The target is a response regulator receiver domain-containing protein from Haloarculaceae.

Target sequence: MAIEVLVVDEEADVLDITETFLDRQDGLSVTSEMDPERAAERIIDGECDAVVSDLTMPDLNGLELCQRVREAGREVPFFLFTGRDETEIDDSPGKECVTGFVRKGTGTEQYETLAENIRNAVA

Starting binder sequence: SEDEDIDFIVELAYDVLGYPDPEEMREALSDPKNRELVRDVLRILRNPSISEKAIRKILEALADVLFKR

A model of the two together, with the target as the first chain:
């Protein structure tokens, strides 16, 4: 049984690449969503087992998305996947709602790290 | 053709990244186990709006899948 992962990012190229390489990781089944408002609805409706979200999204950022999901009672593992350093959000409202943080990088290590974190959190 | 598609990826990767070796990459991409990966990578690379940054990222990830085990 595969862990259903929802990837949220407003950049189509990023979603395509992330979906392609994260879906290759053992035990994951990946879908994507470009609209964070629709992502919130899908997460709250129970459509995924884990969330991987970009931080910097102008309509509803990744921390706000996490806060909304938690306020609706969903405790789903929620990971930020962003080019920003984790220390940039240390004082941000809602940081405590996320399960973890993975910095965007090069190659496949980022997707391997995401997959390991997801498997550990869902187990 | 599939051969032409593989050649495109190989030449682009070398032009953009300076690696992997084109002959080694062509051989790896020709393996039937990678057929779906080749198709997925091509679809993304053929997006006319794709950025140079995205091209570099997908090619780096592809090279890792093929050679970094």
């Amino acid at each position: 049984m595969a862990i259903e992962v929802l990837v949220v990012d407003e950049e189509a190229d990023v979603l395509d690449i992330t979906e392609t390489f994260l879906d290759r990781q053992d035990g994951l089944s990946v879908t994507s969503e470009m609209d964070p408002e629709r992502a919130a609805e899908r997460i709250i409706d129970g459509e995924c087992d884990a969330v991987v979200s970009d931080l910097t999204m102008p309509d509803l950022n990744g921390l706000e998305l996490c806060q909304r999901v938690r306020e609706a009672g969903r405790e789903v593992p929620f990971f930020l996947f962003t080019g920003r350093d984790e220390t940039e959000i240390d004082d941000s409202p809602g940081k405590e709602c996320v399960t973890g943080f993975v910095r965007k990088g090069t190659g496949t290590e980022q997707y391997e790290t995401l997959a390991e974190n997801i498997r550990n959190a869902v187990a | 053709s599939e051969d032409e598609d593989i050649d495109f990826i190989v030449e682009l990767a070398y032009d953009v990244l300076g690696y992997p070796d084109p002959e080694e990459m062509r051989e790896a991409l020709s393996d039937p186990k990678n057929r779906e990966l080749v198709r997925d990578v091509l679809r993304i690379l053929r997006n006319p709006s794709i950025s140079e940054k995205a091209i570099r990222k997908i090619l780096e990830a592809l090279a890792d899948v093929l050679f970094k085990r």

Nothing here was measured in a laboratory: the structures came from a prediction model, and each edit was judged by how that model rated the interface.

The first mutant carried D64K, V65L and R69N, all built into the starting design. Binding to the target was predicted to be greatly diminished by them, so the starting design stayed the current lead. There, D64 on helix 4 sat against the target's G107 and T108 and hydrogen-bonded to T108, including its backbone. Its neighbor V65 packed on the target's F21, while R69, in the end loop, touched nothing steadily. The mutant had no dependable placement, so its new contacts can't be read. Reversing the charge at 64 probably cost the T108 bonds, but the three edits can't be separated.

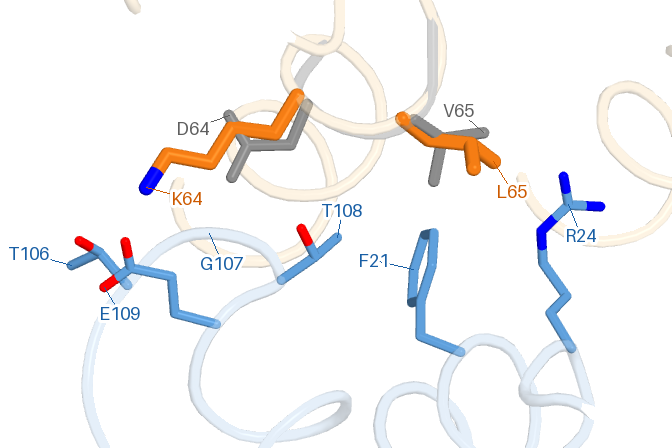
D64K and V65L laid onto the earlier design's pose, near the target's F21, G107 and T108; the old side chains are gray, the new ones orange and the target's residues blue. Throughout, dashed lines are the polar contacts of just the one model drawn; the text follows the consensus of the predictions, so the two can differ.

Next came I50M alone. Predicted binding to the target dropped sharply, and the edit was not kept. I50, in the loop before helix 4, had only grazed the target's D13; M50 rested against it more fully. Elsewhere, the binder's I44 lost its packing on the target's I17. That is a small loss beside so large a predicted drop, and the contacts don't fully explain it.

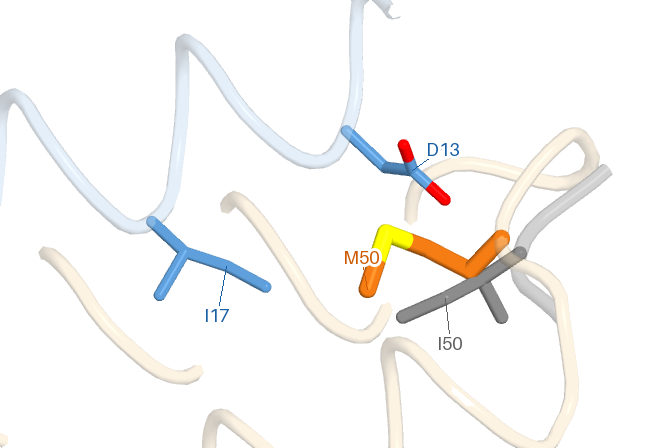
I50M, with the target's D13 and I17.

With L62W, the binder's modelled hold on the target loosened greatly, and L62 was retained. This helix 4 leucine had made only slight contact with the target's F21. The mutant was not placed reliably, so where W62 would go is unknown. Tryptophan is much larger than leucine, and its bulk may not have fitted so close to the interface.

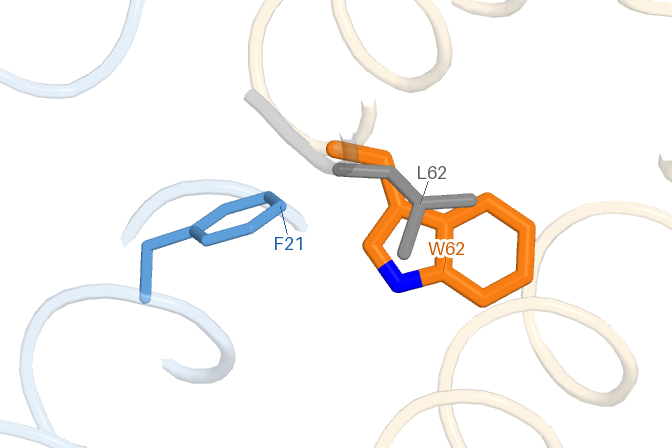
L62W, with the target's F21.

Carrying L37R, R43A and R69L, the binder formed an interaction predicted to be far weaker than that of the current lead, which stayed unchanged. L37, on helix 3, had packed on the target's F21 and R24; R43 had lightly touched D16 and T20; R69 had no steady contact. The mutant's pose was too uncertain to read. An arginine at 37 would bring positive charge toward the target's own R24, a likely source of repulsion, though the other edits may have contributed.

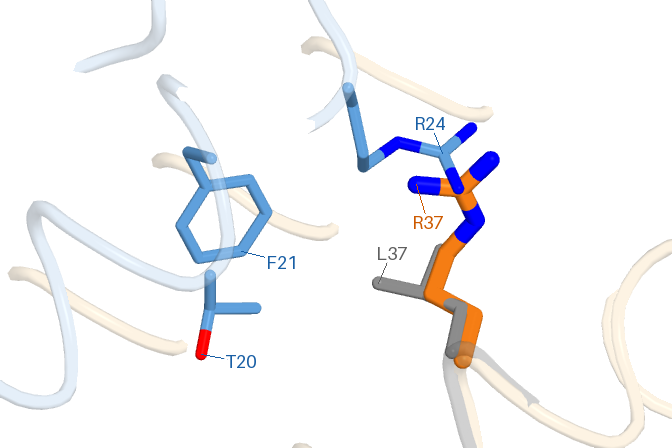
L37R laid onto the earlier design's pose, near the target's T20, F21 and R24.

I58Q, E60Q and A61R, all on helix 4, were then examined together. Binding to the target was predicted to be greatly diminished, and none was carried forward. I58 had packed on the target's I17 and F21, A61 on F21, and E60 on T106. No trustworthy pose emerged for the mutant. Polar glutamine and charged arginine probably suit the greasy I17 and F21 less well than the side chains they replaced, but the edits can't be ranked.

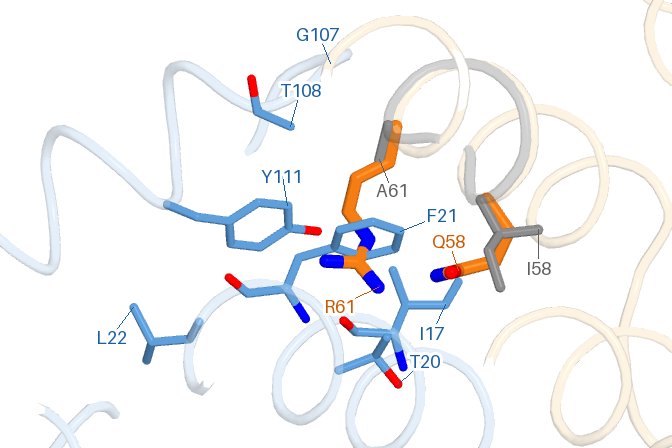
A61R and I58Q laid onto the earlier design's pose, near the target's I17 and F21.

I50L returned to the loop position. Predicted binding to the target dropped, less severely than with I50M, and I50 stayed. L50 packed on the target's D13, where I50 had only brushed it. More contact did not bring a better prediction, perhaps because a greasy side chain gains little from an acidic one.

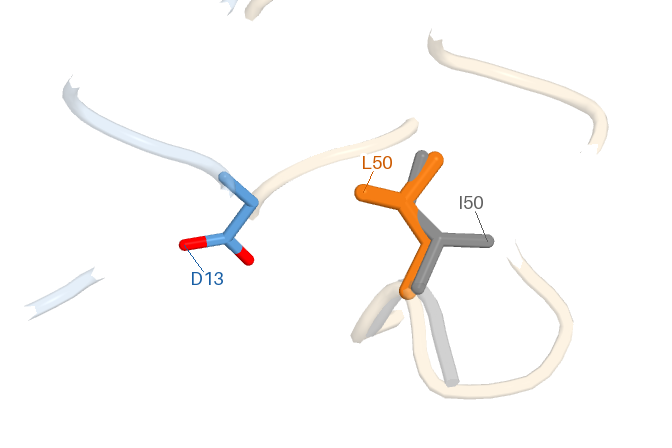
I50L, with the target's D13.

With E60M, V65T and R69M, the binder's predicted hold on the target was essentially unchanged, and the current lead was kept. M60 packed on the target's T106 just as E60 had, so the charge at 60 seemed unnecessary for that contact. T65 gave up V65's packing on F21 for light touches on F21, R24 and T108. Position 69 remained without steady contact.

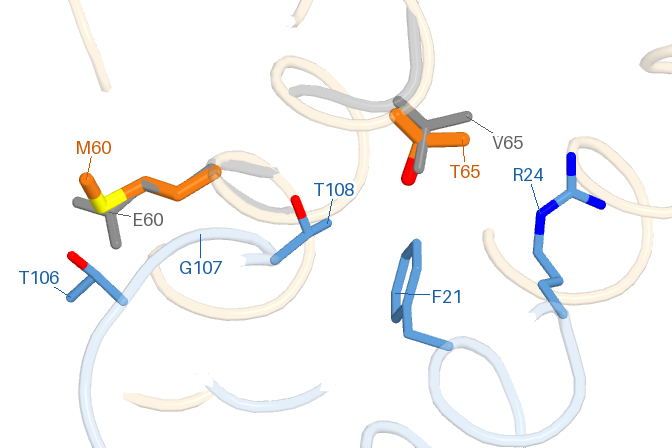
V65T and E60M, with the target's F21, R24, T106 and T108.

Carrying R43K, the binder formed an interaction predicted to match that of the current lead, which still kept R43. R43 had touched the target's D16 and T20 only lightly, and K43 made no steady contact. Both side chains are positively charged, and so little contact left little to lose.

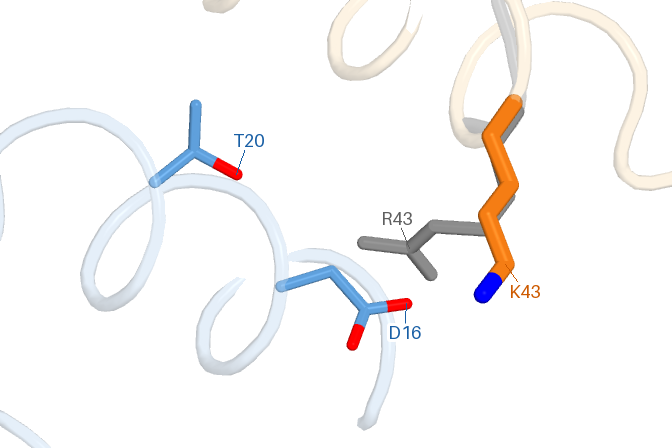
R43K, with the target's D16 and T20.

I44M, on helix 3, was examined alone. Binding to the target was predicted to be enhanced by it, and M44 became part of the current lead. I44 had packed on the target's D16 and I17; M44 kept both and added T20. The binder's I58 lost its packing on F21 in exchange. Methionine's longer, flexible side chain probably accounts for the extra reach.

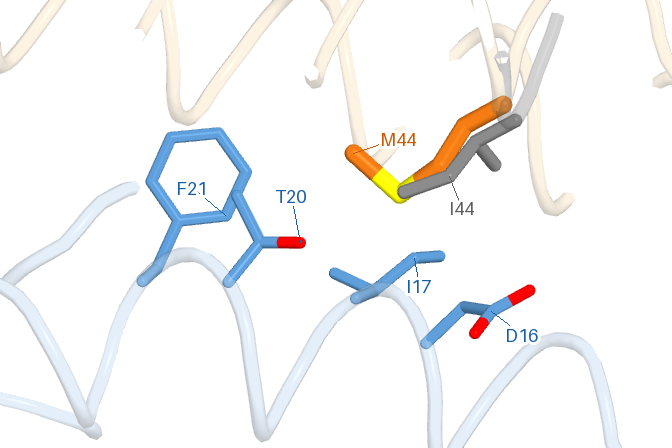
I44M, with the target's D16, I17, T20 and F21.

L37D, K57W and R69Y were added to this new lead. Predicted binding to the target dropped steeply, and all three were discarded. L37 had been packing on the target's R24, while K57, on helix 4, brushed I17 and G105. The mutant gave no dependable pose. Aspartate could in principle attract R24, but it is short and polar, probably a poor substitute for leucine beside F21. Bulky W57 may also have done harm.

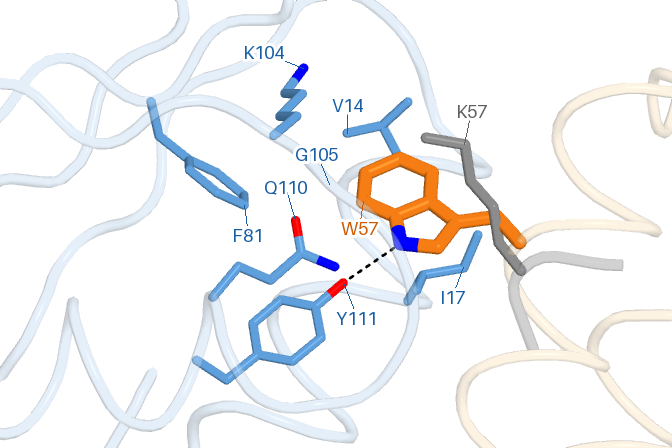
K57W, near the target's I17, K104, G105 and Y111.

With V65Q, the binder's modelled hold on the target loosened, and V65 was retained. Q65 only skimmed F21, R24 and T108 where V65 had packed on F21. L37 regained contact with F21, but D64 lost one of its hydrogen bonds to T108. T65 had shown similarly light contacts without a predicted penalty, though in different company, so the weakened D64 bonding may have mattered here.

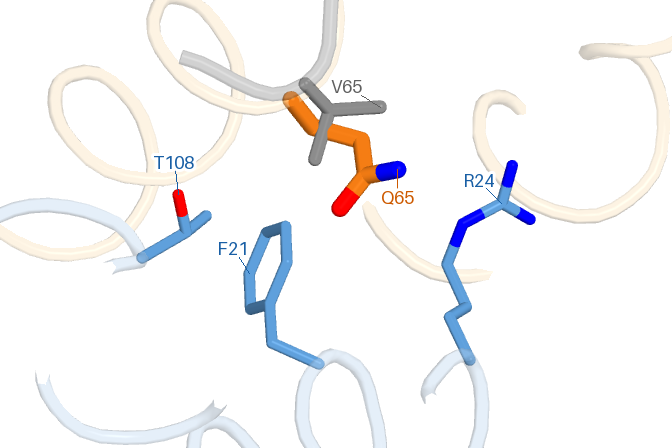
V65Q, with the target's F21, R24 and T108.

Carrying Y19F, A54S and I58L, the binder formed an interaction predicted to be stronger than that of the current lead, and all three edits were carried forward. S54 kept A54's packing on the target's D13 and added a hydrogen bond to it. L58 packed on both I17 and F21, where I58 had held only I17. Nearby, L37 regained F21, and S51 hydrogen-bonded to D13 through both its backbone and its side chain. Position 19 touched nothing steadily before or after. Hydroxyl groups suit an acidic partner such as D13, but no single edit can claim the gain.

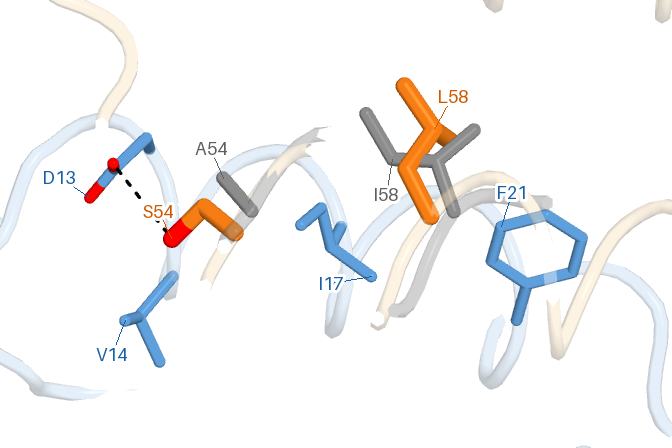
A54S and I58L, with the target's D13, I17 and F21.

L37Y, I50V and E60D were examined next. Binding to the target was predicted to be greatly diminished, and the current lead stood. Y37 kept L37's packing on F21 and R24 and even added T20. V50 only grazed D13, and D60 exchanged packing on T106 for a hydrogen bond to the backbone of G107. Elsewhere, R43 lost a salt bridge with D16, and S51 lost its side-chain bond to D13. Those losses of polar contacts may underlie the drop, whichever edit caused them.

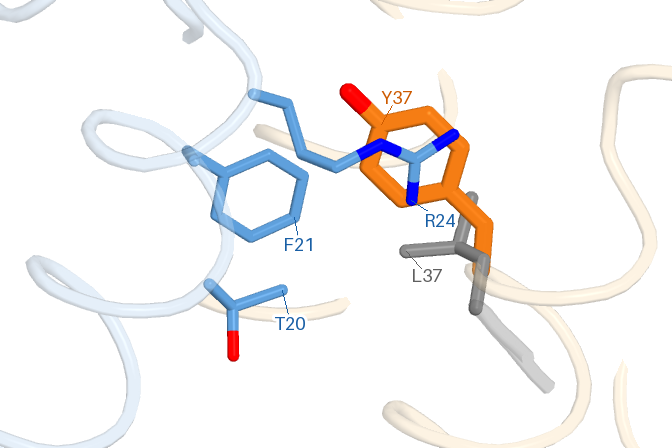
L37Y, with the target's T20, F21 and R24.

S49G followed, in the loop before helix 4. Predicted binding to the target stayed level, and S49 was kept. Serine and glycine alike merely grazed the target's D13, so removing the side chain changed little.

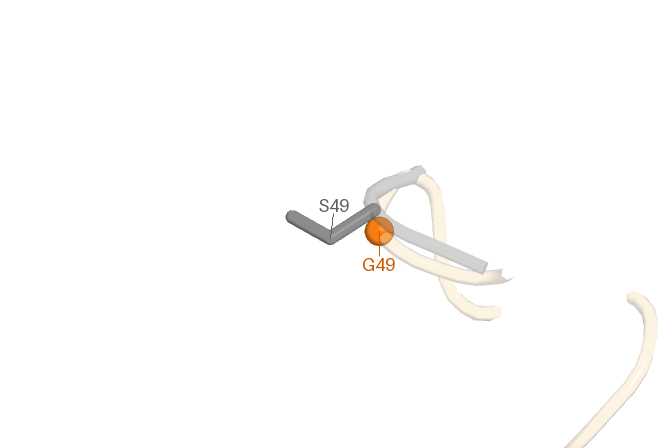
S49G, with no target residue close enough to be drawn.

With M44Q, S49N and I55K, the binder's predicted hold on the target was unchanged, and none was adopted. Q44 still packed on D16 but replaced M44's packing on I17 and T20 with hydrogen bonds to I17's backbone and to T20. Those bonds may have offset the lost greasy contact. N49 only skimmed D13, and position 55 had no steady contact either way.

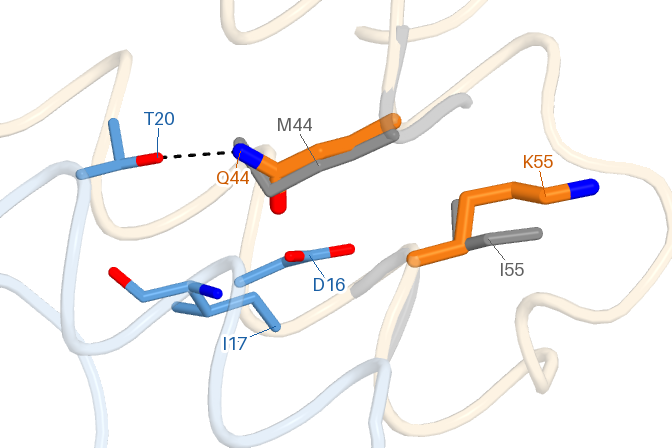
M44Q and I55K, with the target's D16, I17 and T20.

Carrying M44R, I50M and E60F, the binder formed an interaction predicted to be far weaker than that of the current lead, which remained in place. M44 had packed on D16, I17 and T20, I50 on D13, and E60 on T106. The mutant's placement was too uncertain to show what replaced them. R44 might have been drawn to D16, yet its charge suits I17 poorly; its share of the drop is unknown.

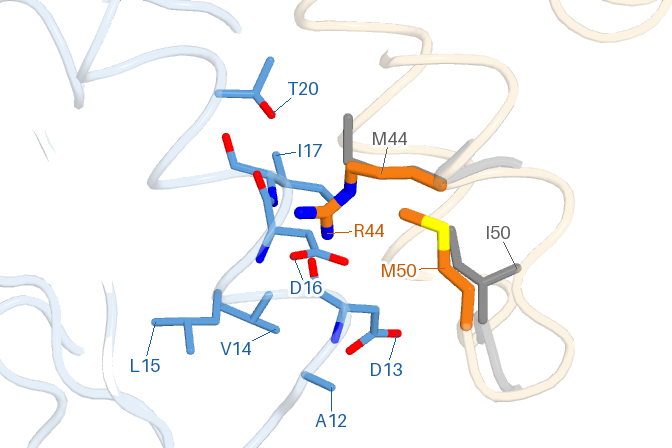
M44R and I50M laid onto the earlier design's pose, near the target's D13, D16, I17 and T20.

I50M was then examined alone on the current lead. Binding to the target was predicted to be unaffected by it, and I50 stayed. M50 packed on D13 as I50 did, although S51 lost its side-chain bond to D13. The same edit had looked very harmful in the starting design, so its predicted effect depended on the surrounding sequence.

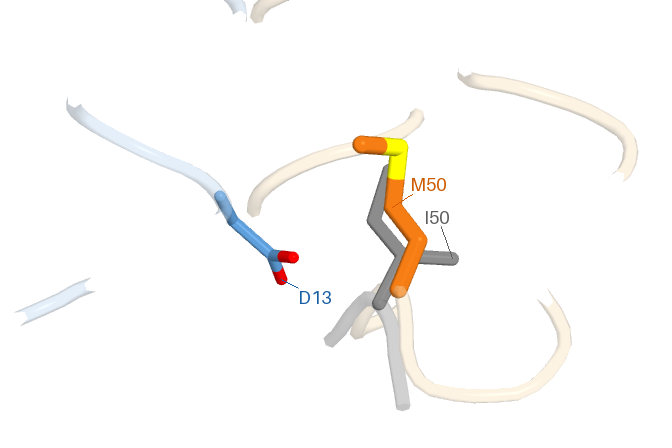
I50M, with the target's D13.

Last came I9V, on helix 1. Predicted binding to the target stayed level, and I9 was kept. Neither side chain had steady contact with the target, which fits so small a change.

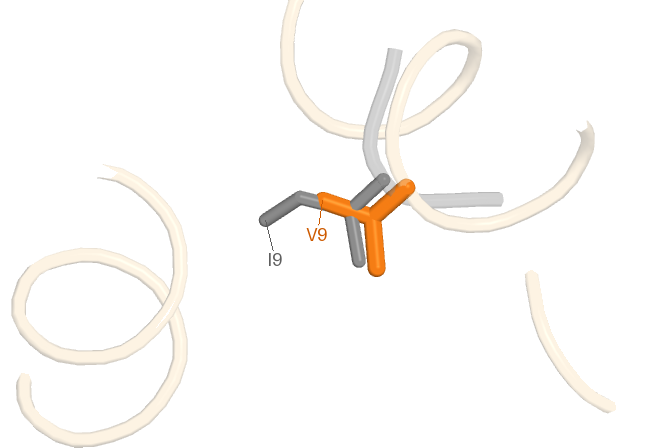
I9V, with no target residue close enough to be drawn.

The overall best was therefore the starting design with I44M, Y19F, A54S and I58L, predicted to bind far better than the start.

Final binder sequence: SEDEDIDFIVELAYDVLGFPDPEEMREALSDPKNRELVRDVLRMLRNPSISEKSIRKLLEALADVLFKR

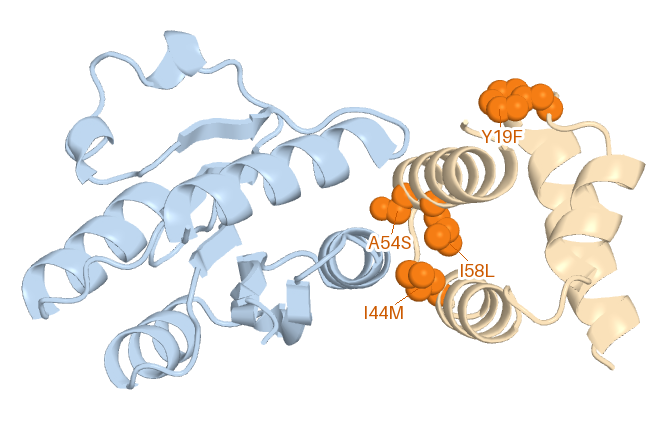
The whole final complex, with the target pale blue, the binder pale orange and the side chains that differ from the start shown as orange spheres.

For this target, the predictions favor a greasy core on the binder, with L37, L58, A61 and V65 around the target's F21. Arginine, aspartate and tyrosine at 37 all appeared in mutants that fell far, though always alongside other edits. At 65, glutamine alone was unfavorable, while threonine passed in company. At 44, methionine improved on isoleucine; glutamine was tolerated in a combination, and arginine appeared only in a failing one. Around the target's acidic D13, small hydroxyl side chains at 51 and 54 look well suited, while 50 is sensitive to context. R43 pairs with D16 in the final model, although lysine did no predicted harm earlier. D64 is worth keeping for its bonds to T108, and K68, never varied, pairs with E112. At 60, glutamate or methionine can pack on T106. Above all, the predictions advise against tryptophan at 62, and against placing charge beside I17 and F21 without testing each edit alone.